User: The target is an acyl-CoA thioesterase from Pseudonocardiaceae.

Target sequence: MSHTLTHRVPFADTDASGRIHWSSVFRWVELAEHELLRAAGVVDVGPFPRRAAEVSYLRGLAAGDEVEIRLDVVRTGRTSVTYGWQVTRDGEVCVEGGHTVVHVDGDGRPAPWPVPAAVSPGR

Starting nanobody, numbered sequentially: DVQLVESGGGVVQPGGSLRLSCVASGYTVSRSSNGWYRQAPGKEREKVAHIGLYGSPDYADSAKGRFTISRDESKNTVYLQMNSLRPEDTAAYYCRAFVFDRLRAYWGQGTLVTVSS

The predicted pose of the binder on its target:
Amino acid sequence: MSHTLTHRVPFADTDASGRIHWSSVFRWVELAEHELLRAAGVVDVGPFPRRAAEVSYLRGLAAGDEVEIRLDVVRTGRTSVTYGWQVTRDGEVCVEGGHTVVHVDGDGRPAPWPVPAAVSPGR
Amino acid sequence: DVQLVESGGGVVQPGGSLRLSCVASGYTVSRSSNGWYRQAPGKEREKVAHIGLYGSPDYADSAKGRFTISRDESKNTVYLQMNSLRPEDTAAYYCRAFVFDRLRAYWGQGTLVTVSS
């Protein structure tokens, strides 16, 4: 299961060095994740706290760069999903990582993931 | 547990070829991104090749056209085919894997490549 998002890096996503702020990639990946969830019929994104994340920054990105974000479901648990993702520029992987999301109920406790075992919308 | 074991290093003349292997255990290579890095004496470790989650390889400029990274899922192994070797390719070569369902990077112990006349 996968989702792809294209993004042109705006100046607002950069820091004083002229390269992207280290945290900007999380906003791009989260957008791709939310698009995946919405396509699966999950409209309320509130009950999906993050449990863990890891990122490797392999090449610098700057304002004006055209990137492609590919996000894949790489592990499905009863109450959690782990996504793997890559950010590429001209086919070259510039950032890669993954994160785990837990579904929670109204009391903040882990609850069954709200979509079937084919958790991501079809591609 | 997760382990990466490199092999295939050695001594070769300029223009020669070597194939490095990185045998993975404790995870499936199709569920990871994989790379080869190298470090020459007195130099910083540098990326040589990378293959993404679904097989989107990329290379350092110094390796393009000469090196090929690949995965063999049946052997749970990542390869680096190195052709047209040059003395400046002399380095310790390290396999790296980012295992997405564990959210962790792992490194092998390295294999030495020496290119000399």
């Amino acid at each position: 299961m996968s989702h792809t998002l294209t993004h042109r890096v705006p100046f607002a996503d950069t820091d004083a060095s002229g390269r992207i702020h280290w945290s900007s990639v999380f906003r791009w990946v989260e957008l791709a994740e939310h698009e995946l969830l919405r396509a699966a019929g999950v409209v309320d994104v509130g009950p999906f706290p993050r449990r863990a994340a890891e990122v490797s920054y392999l090449r610098g990105l700057a304002a004006g760069d055209e990137v492609e974000i590919r996000l894949d479901v790489v592990r499905t648990g009863r109450t959690s999903v782990t996504y793997g993702w890559q950010v590429t520029r001209d086919g070259e992987v510039c950032v890669e990582g993954g994160h785990t999301v837990v579904h929670v109920d109204g009391d903040g406790r882990p609850a069954p993931w709200p979509v079937p075992a084919a958790v991501s919308p079809g591609r | 547990d997760v382990q990466l074991v490199e092999s295939g290093g050695g001594v070769v003349q300029p223009g020669g070829s070597l194939r490095l292997s990185c045998v993975a255990s404790g995870y499936t290579v199709s569920r990871s991104s994989n790379g080869w890095y190298r470090q020459a004496p007195g130099k910083e470790r540098e990326k040589v090749a990378h293959i993404g989650l679904y097989g989107s390889p990329d290379y350092a400029d110094s390796a393009k056209g000469r090196f090929t990274i690949s995965r063999d899922e049946s052997k749970n192994t990542v390869y680096l085919q190195m052709n047209s070797l040059r003395p400046e390719d002399t380095a310790a070569y390290y396999c790296r894997a980012f295992v997405f369902d564990r959210l962790r990077a792992y490194w092998g112990q390295g294999t030495l490549v020496t290119v000399s006349s």

All structures and binding effects here are computed, not measured.

After p.Asp101Met, p.Arg104Asn and p.Ala105Arg, how well is this binder predicted to bind?

Expert: Probably less well than before. In the binder's CDR3, Asp101 rests against target Arg75, while Arg104 and Ala105 only graze target Glu54. The new design has no reliable pose. Losing a negative charge beside Arg75 might matter, but the changes cannot be judged separately. The starting design remains the template.

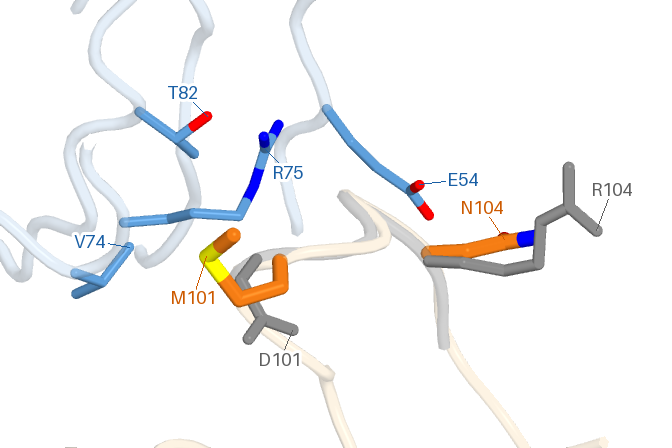
Changes p.Asp101Met and p.Arg104Asn overlaid on the template's pose near target Glu54 and Arg75, with old side chains gray, new ones orange and target residues blue. These views use one predicted model apiece and draw its polar contacts as dashes; the description keeps to bonds found in a majority of the models.

User: Suppose p.Gly52Glu, p.Tyr59Val and p.Leu103His were introduced. What would happen to binding?

Expert: It would be expected to weaken. Binder Gly52 and Tyr59, in CDR2, only brush target Gln86 and Arg59, whereas Leu103 in CDR3 nestles against target Ala52, Thr82, Gly98 and His99. The variant cannot be placed with confidence. Polar histidine may suit that patch less than leucine, though either other change could contribute.

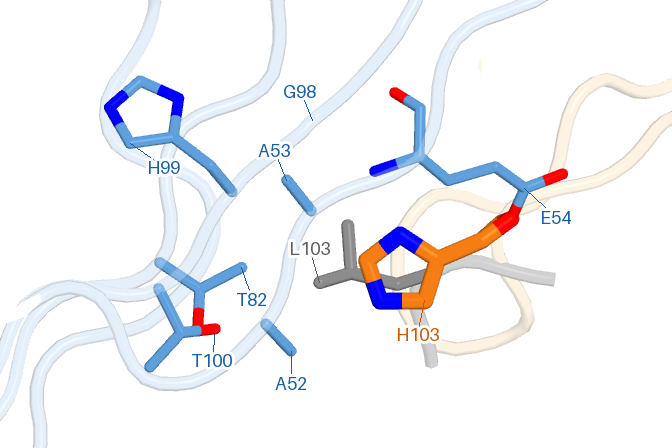
The p.Leu103His change beside target Ala52, Thr82, Gly98 and His99.

User: Does p.Leu53Gly tend to improve or spoil binding?

Expert: It is predicted to spoil it. The backbone of binder Leu53, in CDR2, hydrogen-bonds to target Gln86. Glycine could make the same bond, so that contact does not explain the result. Added loop flexibility is one possibility, but the modelled pose is too uncertain to tell.

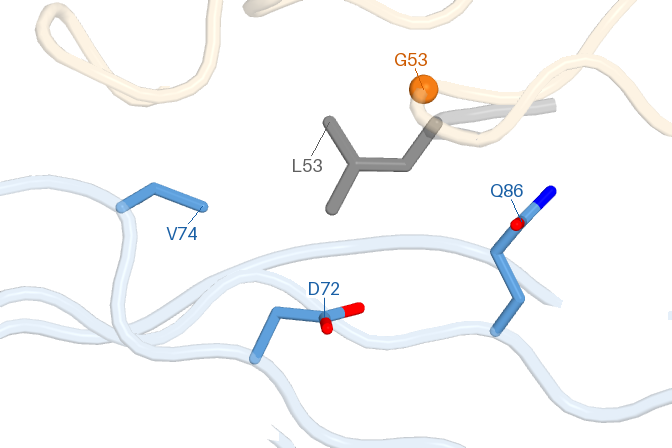
The p.Leu53Gly change overlaid on the template's pose near target Asp72, Val74 and Gln86.

User: Categorise p.Phe100Leu: affinity-enhancing, affinity-reducing or affinity-neutral.

Expert: Affinity-reducing, by prediction. Binder Phe100, in CDR3, lies on target Val74, Gly84 and Gly97. Glycines lack side chains, so they leave strand backbone exposed for a flat ring to cover. Branched leucine presumably covers it less well, and no dependable pose emerges.

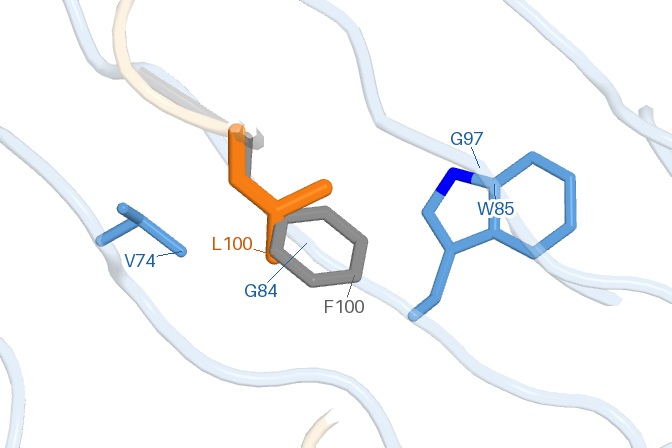
The p.Phe100Leu change beside target Val74, Gly84 and Gly97.

User: Does p.Phe98Trp improve predicted affinity for the target?

Expert: No, predicted affinity drops. Binder Phe98, also in CDR3, sits against target Glu54 and Gly97. Tryptophan keeps the aromatic character, yet the binder's placement becomes uncertain, which suggests that the larger ring system fits this space poorly.

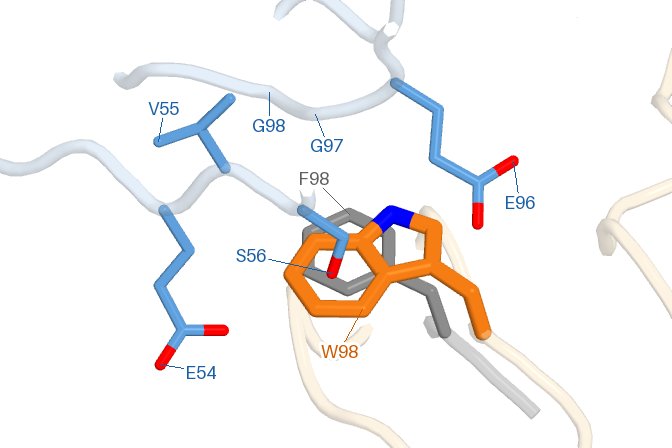
The p.Phe98Trp change near target Glu54, Glu96 and Gly97.

User: Is a variant with p.Ser33His, p.Gly52Ser and p.Phe100Met worth synthesizing if my goal is a design predicted to bind more tightly?

Expert: No, it is predicted to bind worse. Binder Ser33, in CDR1, hydrogen-bonds to target Glu96, and histidine may be too bulky to take its place. The design also adds a side chain near target Gln86 and removes the ring over target Val74, Gly84 and Gly97. With no trustworthy pose, the cause stays open.

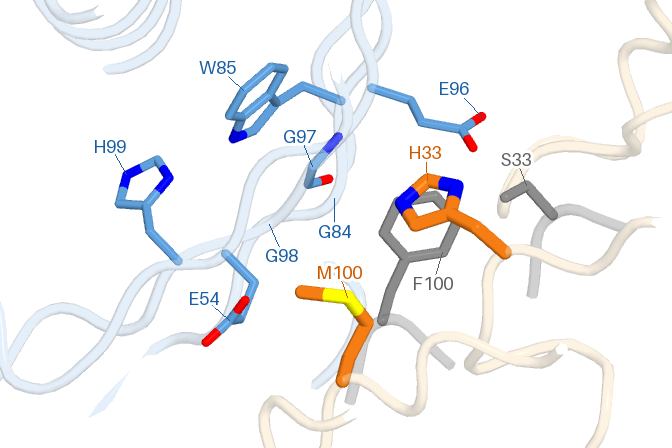
Changes p.Phe100Met and p.Ser33His near target Gly84, Glu96 and Gly97.

User: After p.Phe100Met alone, how well is the binder expected to bind?

Expert: Probably less well than the template, so this change is costly by itself. The ring's packing on target Val74, Gly84 and Gly97 gives way to an unresolved pose. Methionine and leucine are both hydrophobic and both fall short, implying that this position needs phenylalanine's shape too.

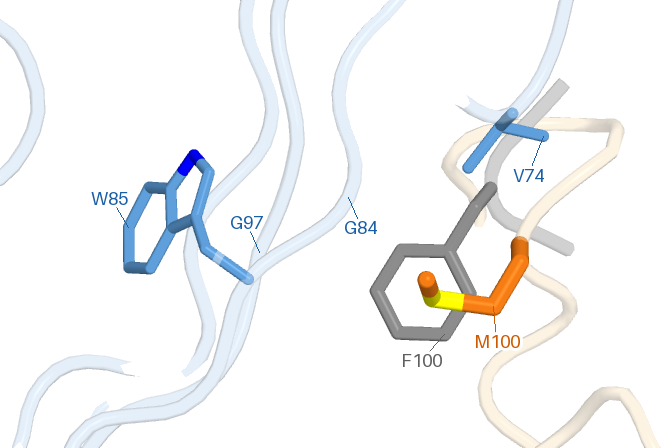
The p.Phe100Met change beside target Val74, Gly84 and Gly97.

User: Suppose p.Phe98Tyr, p.Phe100Leu and p.Arg104Phe were introduced. What would happen?

Expert: Predicted binding would weaken. The design alters both binder rings that meet target Gly97 and removes a positive charge near target Glu54, and it finds no convincing pose. Since p.Phe100Leu is unfavorable alone, this says little about the other changes, except that they do not rescue it.

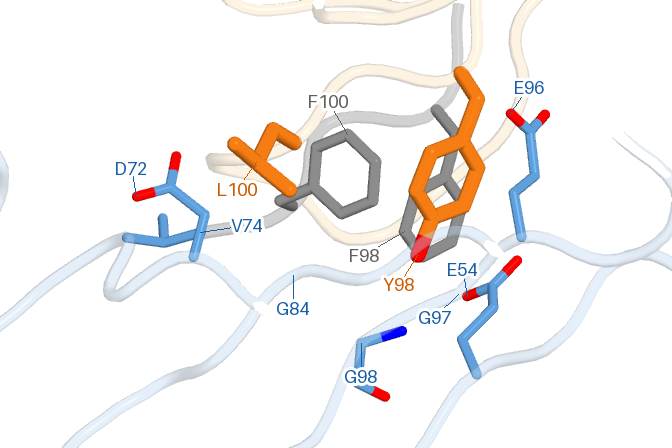
Changes p.Phe100Leu and p.Phe98Tyr near target Glu54, Val74, Gly84 and Gly97.

User: Do p.Tyr54Ile, p.Leu103Arg and p.Ala105Pro together tend to improve or spoil binding?

Expert: They are expected to spoil it. In the template, binder Tyr54 in CDR2 leans on target Arg70, Leu103 covers the patch around target Ala52 and Thr82, and Ala105 skims target Glu54. The variant's contacts cannot be established. A lost ring, a charge on an uncharged patch or a proline constraining CDR3 could each be responsible.

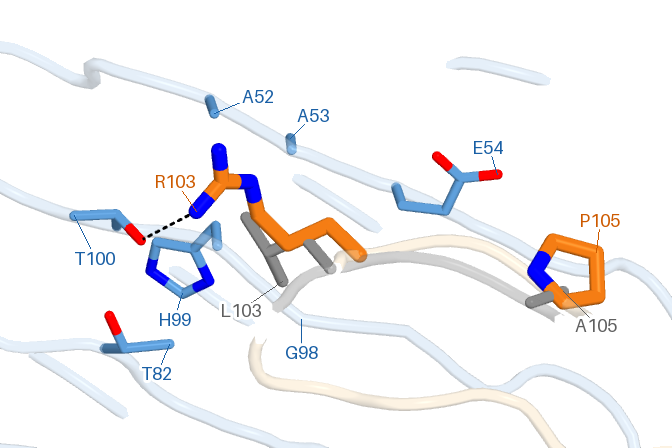
Changes p.Leu103Arg and p.Ala105Pro near target Ala52, Glu54, Thr82 and Gly98.

User: Categorise p.Leu53Arg: affinity-enhancing, affinity-reducing or affinity-neutral.

Expert: Affinity-enhancing, by prediction. Where leucine offers a backbone hydrogen bond to target Gln86, arginine forms a salt bridge with target Asp72. Its length and positive charge plausibly let it reach a partner that neither leucine nor glycine can use.

Other contacts shift too. Binder Tyr54 gains a hydrogen bond to Asp72 and packing against Gln86, and binder Asp101 settles against target Val74, while binder Arg31 loses its hydrogen bond to the Val74 backbone. This design becomes the template.

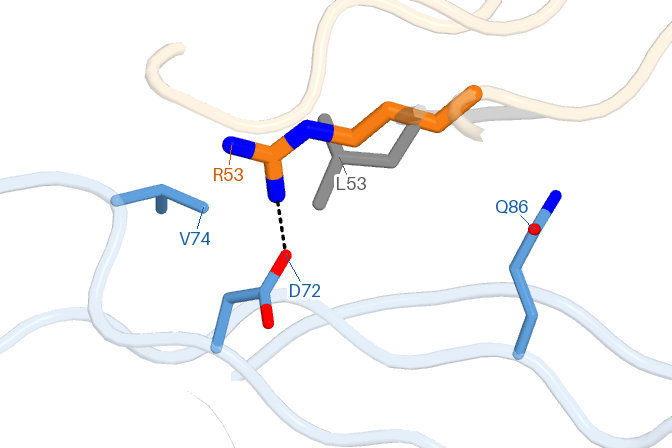
The p.Leu53Arg change beside target Asp72, Val74 and Gln86.

User: Does p.Arg96Glu improve the predicted affinity of this template?

Expert: No, predicted affinity drops sharply. Binder Arg96, in CDR3, makes a salt bridge with target Glu96 and a hydrogen bond to target Ser56. Reversing its charge likely turns attraction into repulsion, and the variant has no credible pose.

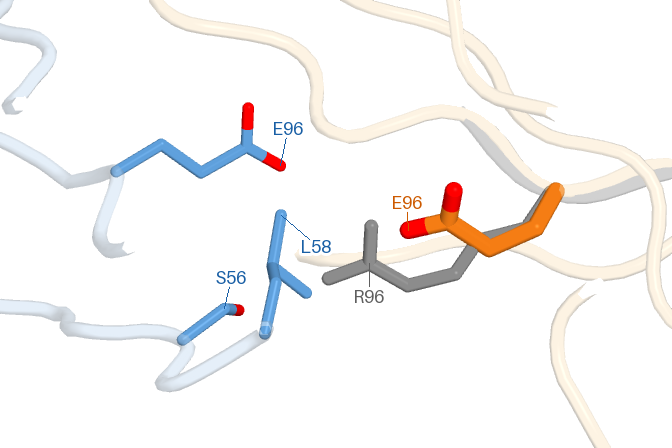
The p.Arg96Glu change overlaid on the template's pose near target Ser56, Leu58 and Glu96.

User: Is a variant with p.His50Tyr, p.Arg96Phe and p.Phe98Val worth synthesizing?

Expert: No, it is expected to bind far worse. Binder His50, in CDR2, touches target Leu58 and Val93 and hydrogen-bonds to target Glu96. This design replaces both His50 and Arg96, so that glutamate may be left short of polar partners, and it also removes the ring on target Glu54 and Gly97. No firm pose remains to separate these effects.

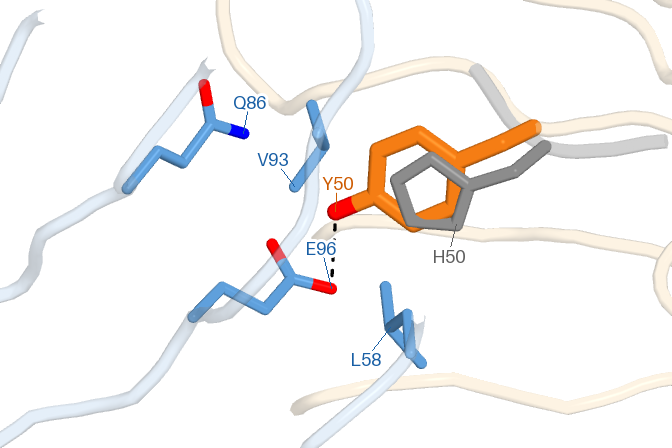
The p.His50Tyr change beside target Leu58, Val93 and Glu96.

User: After p.Ser33Leu, p.Arg53Asn and p.Arg104Asp, how well is the binder predicted to bind?

Expert: Probably much less well than before, and its position is uncertain. Leucine's side chain cannot reproduce serine's hydrogen bond to target Glu96, and neutral asparagine cannot form a salt bridge with target Asp72. Those losses seem the likelier causes, since binder Arg104 has no lasting target contact in this template.

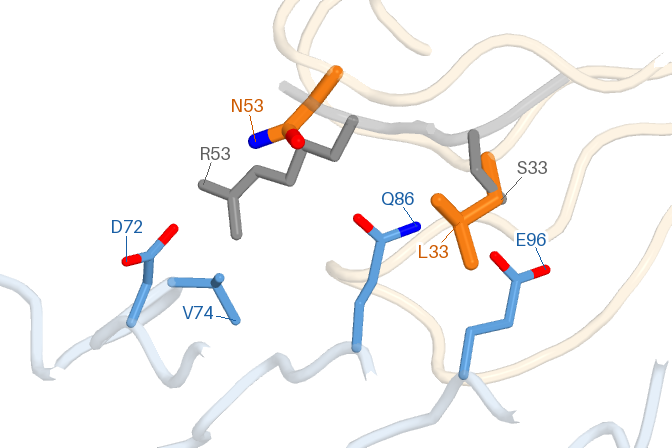
Changes p.Arg53Asn and p.Ser33Leu overlaid on the template's pose near target Asp72, Gln86 and Glu96.

User: Suppose p.Tyr54Gln, p.Arg102Thr and p.Leu103Tyr were introduced. What would happen?

Expert: Binding would be expected to weaken a great deal. Binder Tyr54 now rests on target Arg70, Asp72 and Gln86 and hydrogen-bonds to Asp72, while binder Arg102 merely grazes target Arg75. Glutamine may not match the ring's packing, and tyrosine may crowd Leu103's place beside target Ala52 and Thr82. Without a reliable pose, both ideas are tentative.

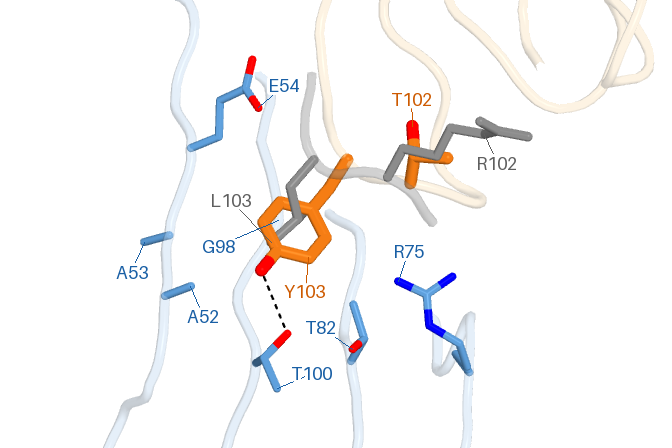
Changes p.Leu103Tyr and p.Arg102Thr near target Ala52, Arg75, Thr82 and Gly98.

User: Does p.Ser33Glu tend to improve or spoil binding?

Expert: It is predicted to spoil it badly. The small hydroxyl that bonds to target Glu96 becomes a longer side chain carrying the same charge as that glutamate. Repulsion, crowding or both could explain why the binder no longer settles into a clear pose.

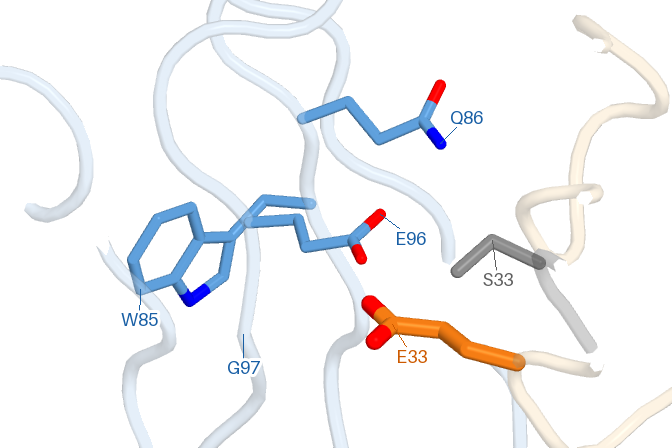
The p.Ser33Glu change near target Gln86, Glu96 and Gly97.

User: Categorise p.Ser33Gln, p.Gly52Ile and p.Arg96Ile together: affinity-enhancing, affinity-reducing or affinity-neutral.

Expert: Strongly affinity-reducing, by prediction. Binder Ser33 and Arg96 both engage target Glu96. Isoleucine cannot keep the salt bridge, and glutamine may be too long for serine's hydrogen bond. Bulk also arrives where binder Gly52 lightly touches target Gln86 and Val93. The pose is unresolved, and no single change can be blamed.

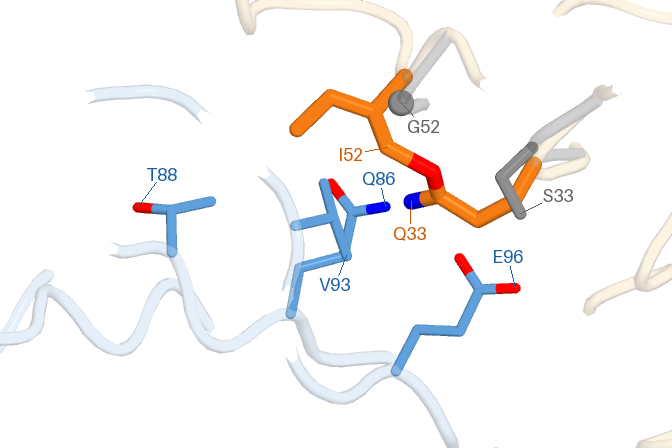
Changes p.Ser33Gln and p.Gly52Ile overlaid on the template's pose near target Gln86, Val93 and Glu96.

User: Do p.Gly52Asp, p.Pro57Thr and p.Asp101Glu together improve predicted affinity?

Expert: Yes, predicted affinity improves greatly. Binder Asp52 packs against target Gln86 and hydrogen-bonds to it, where glycine hardly made contact; a short carboxylate is well suited to accept a bond from that amide. In CDR2, Thr57 just brushes target Gly91, whereas proline had no stable contact. Glu101 only skims target Val74 and Arg75, giving up aspartate's packing on the first and backbone hydrogen bond to the second.

Elsewhere, binder framework residue Lys47 gains a salt bridge with target Glu92, and binder Asp58 bonds to the backbone of target Val93. Binder His50 leaves target Leu58, and binder Tyr59 loses a backbone hydrogen bond to target Arg59. Asp52 is a plausible contributor, but no change is tested alone. All three enter the template.

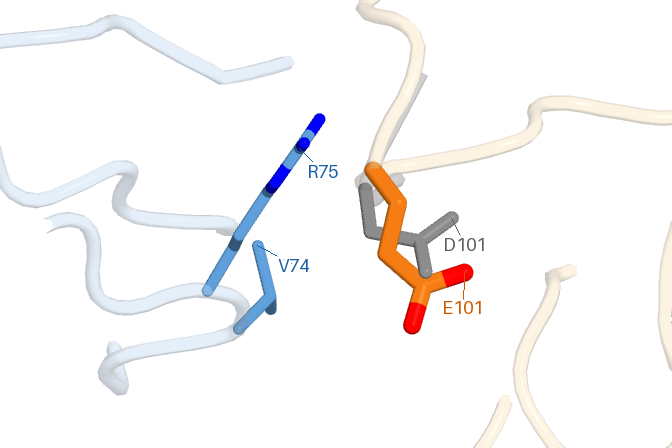
The p.Asp101Glu change beside target Val74 and Arg75.

User: Which design is best overall?

Expert: This last one, carrying p.Gly52Asp, p.Leu53Arg, p.Pro57Thr and p.Asp101Glu. It is predicted to bind far better than the start, with a confidently modelled interface.

Final sequence: DVQLVESGGGVVQPGGSLRLSCVASGYTVSRSSNGWYRQAPGKEREKVAHIDRYGSTDYADSAKGRFTISRDESKNTVYLQMNSLRPEDTAAYYCRAFVFERLRAYWGQGTLVTVSS

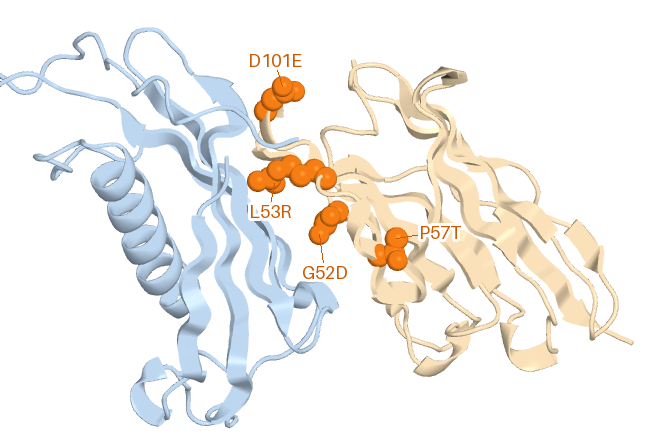
The whole final complex, with the target pale blue, the binder pale orange and side chains that differ from the start as orange spheres.

User: What does this target want from a binder?

Expert: The predictions favor a binder that covers the target's strands with well-fitted nonpolar side chains and pairs with their polar residues. Target Glu96 is served by binder Ser33, His50 and Arg96: a small hydroxyl, a hydrogen-bonding ring and a positive charge. Target Asp72 and Gln86 suit a long cation at binder position 53, supported by Tyr54 and apparently by the short acid at 52. Binder Lys47 and Asp58 extend the interface to target Glu92 and Val93.

Over the glycine-rich surface, the predictions favor phenylalanine at binder positions 98 and 100. Leu103 also looks worth keeping, although it is only ever replaced alongside other changes. They argue against glycine at 53, tryptophan at 98, leucine or methionine at 100 and, most strongly, a negative charge at 33 or 96, facing the target's Glu96.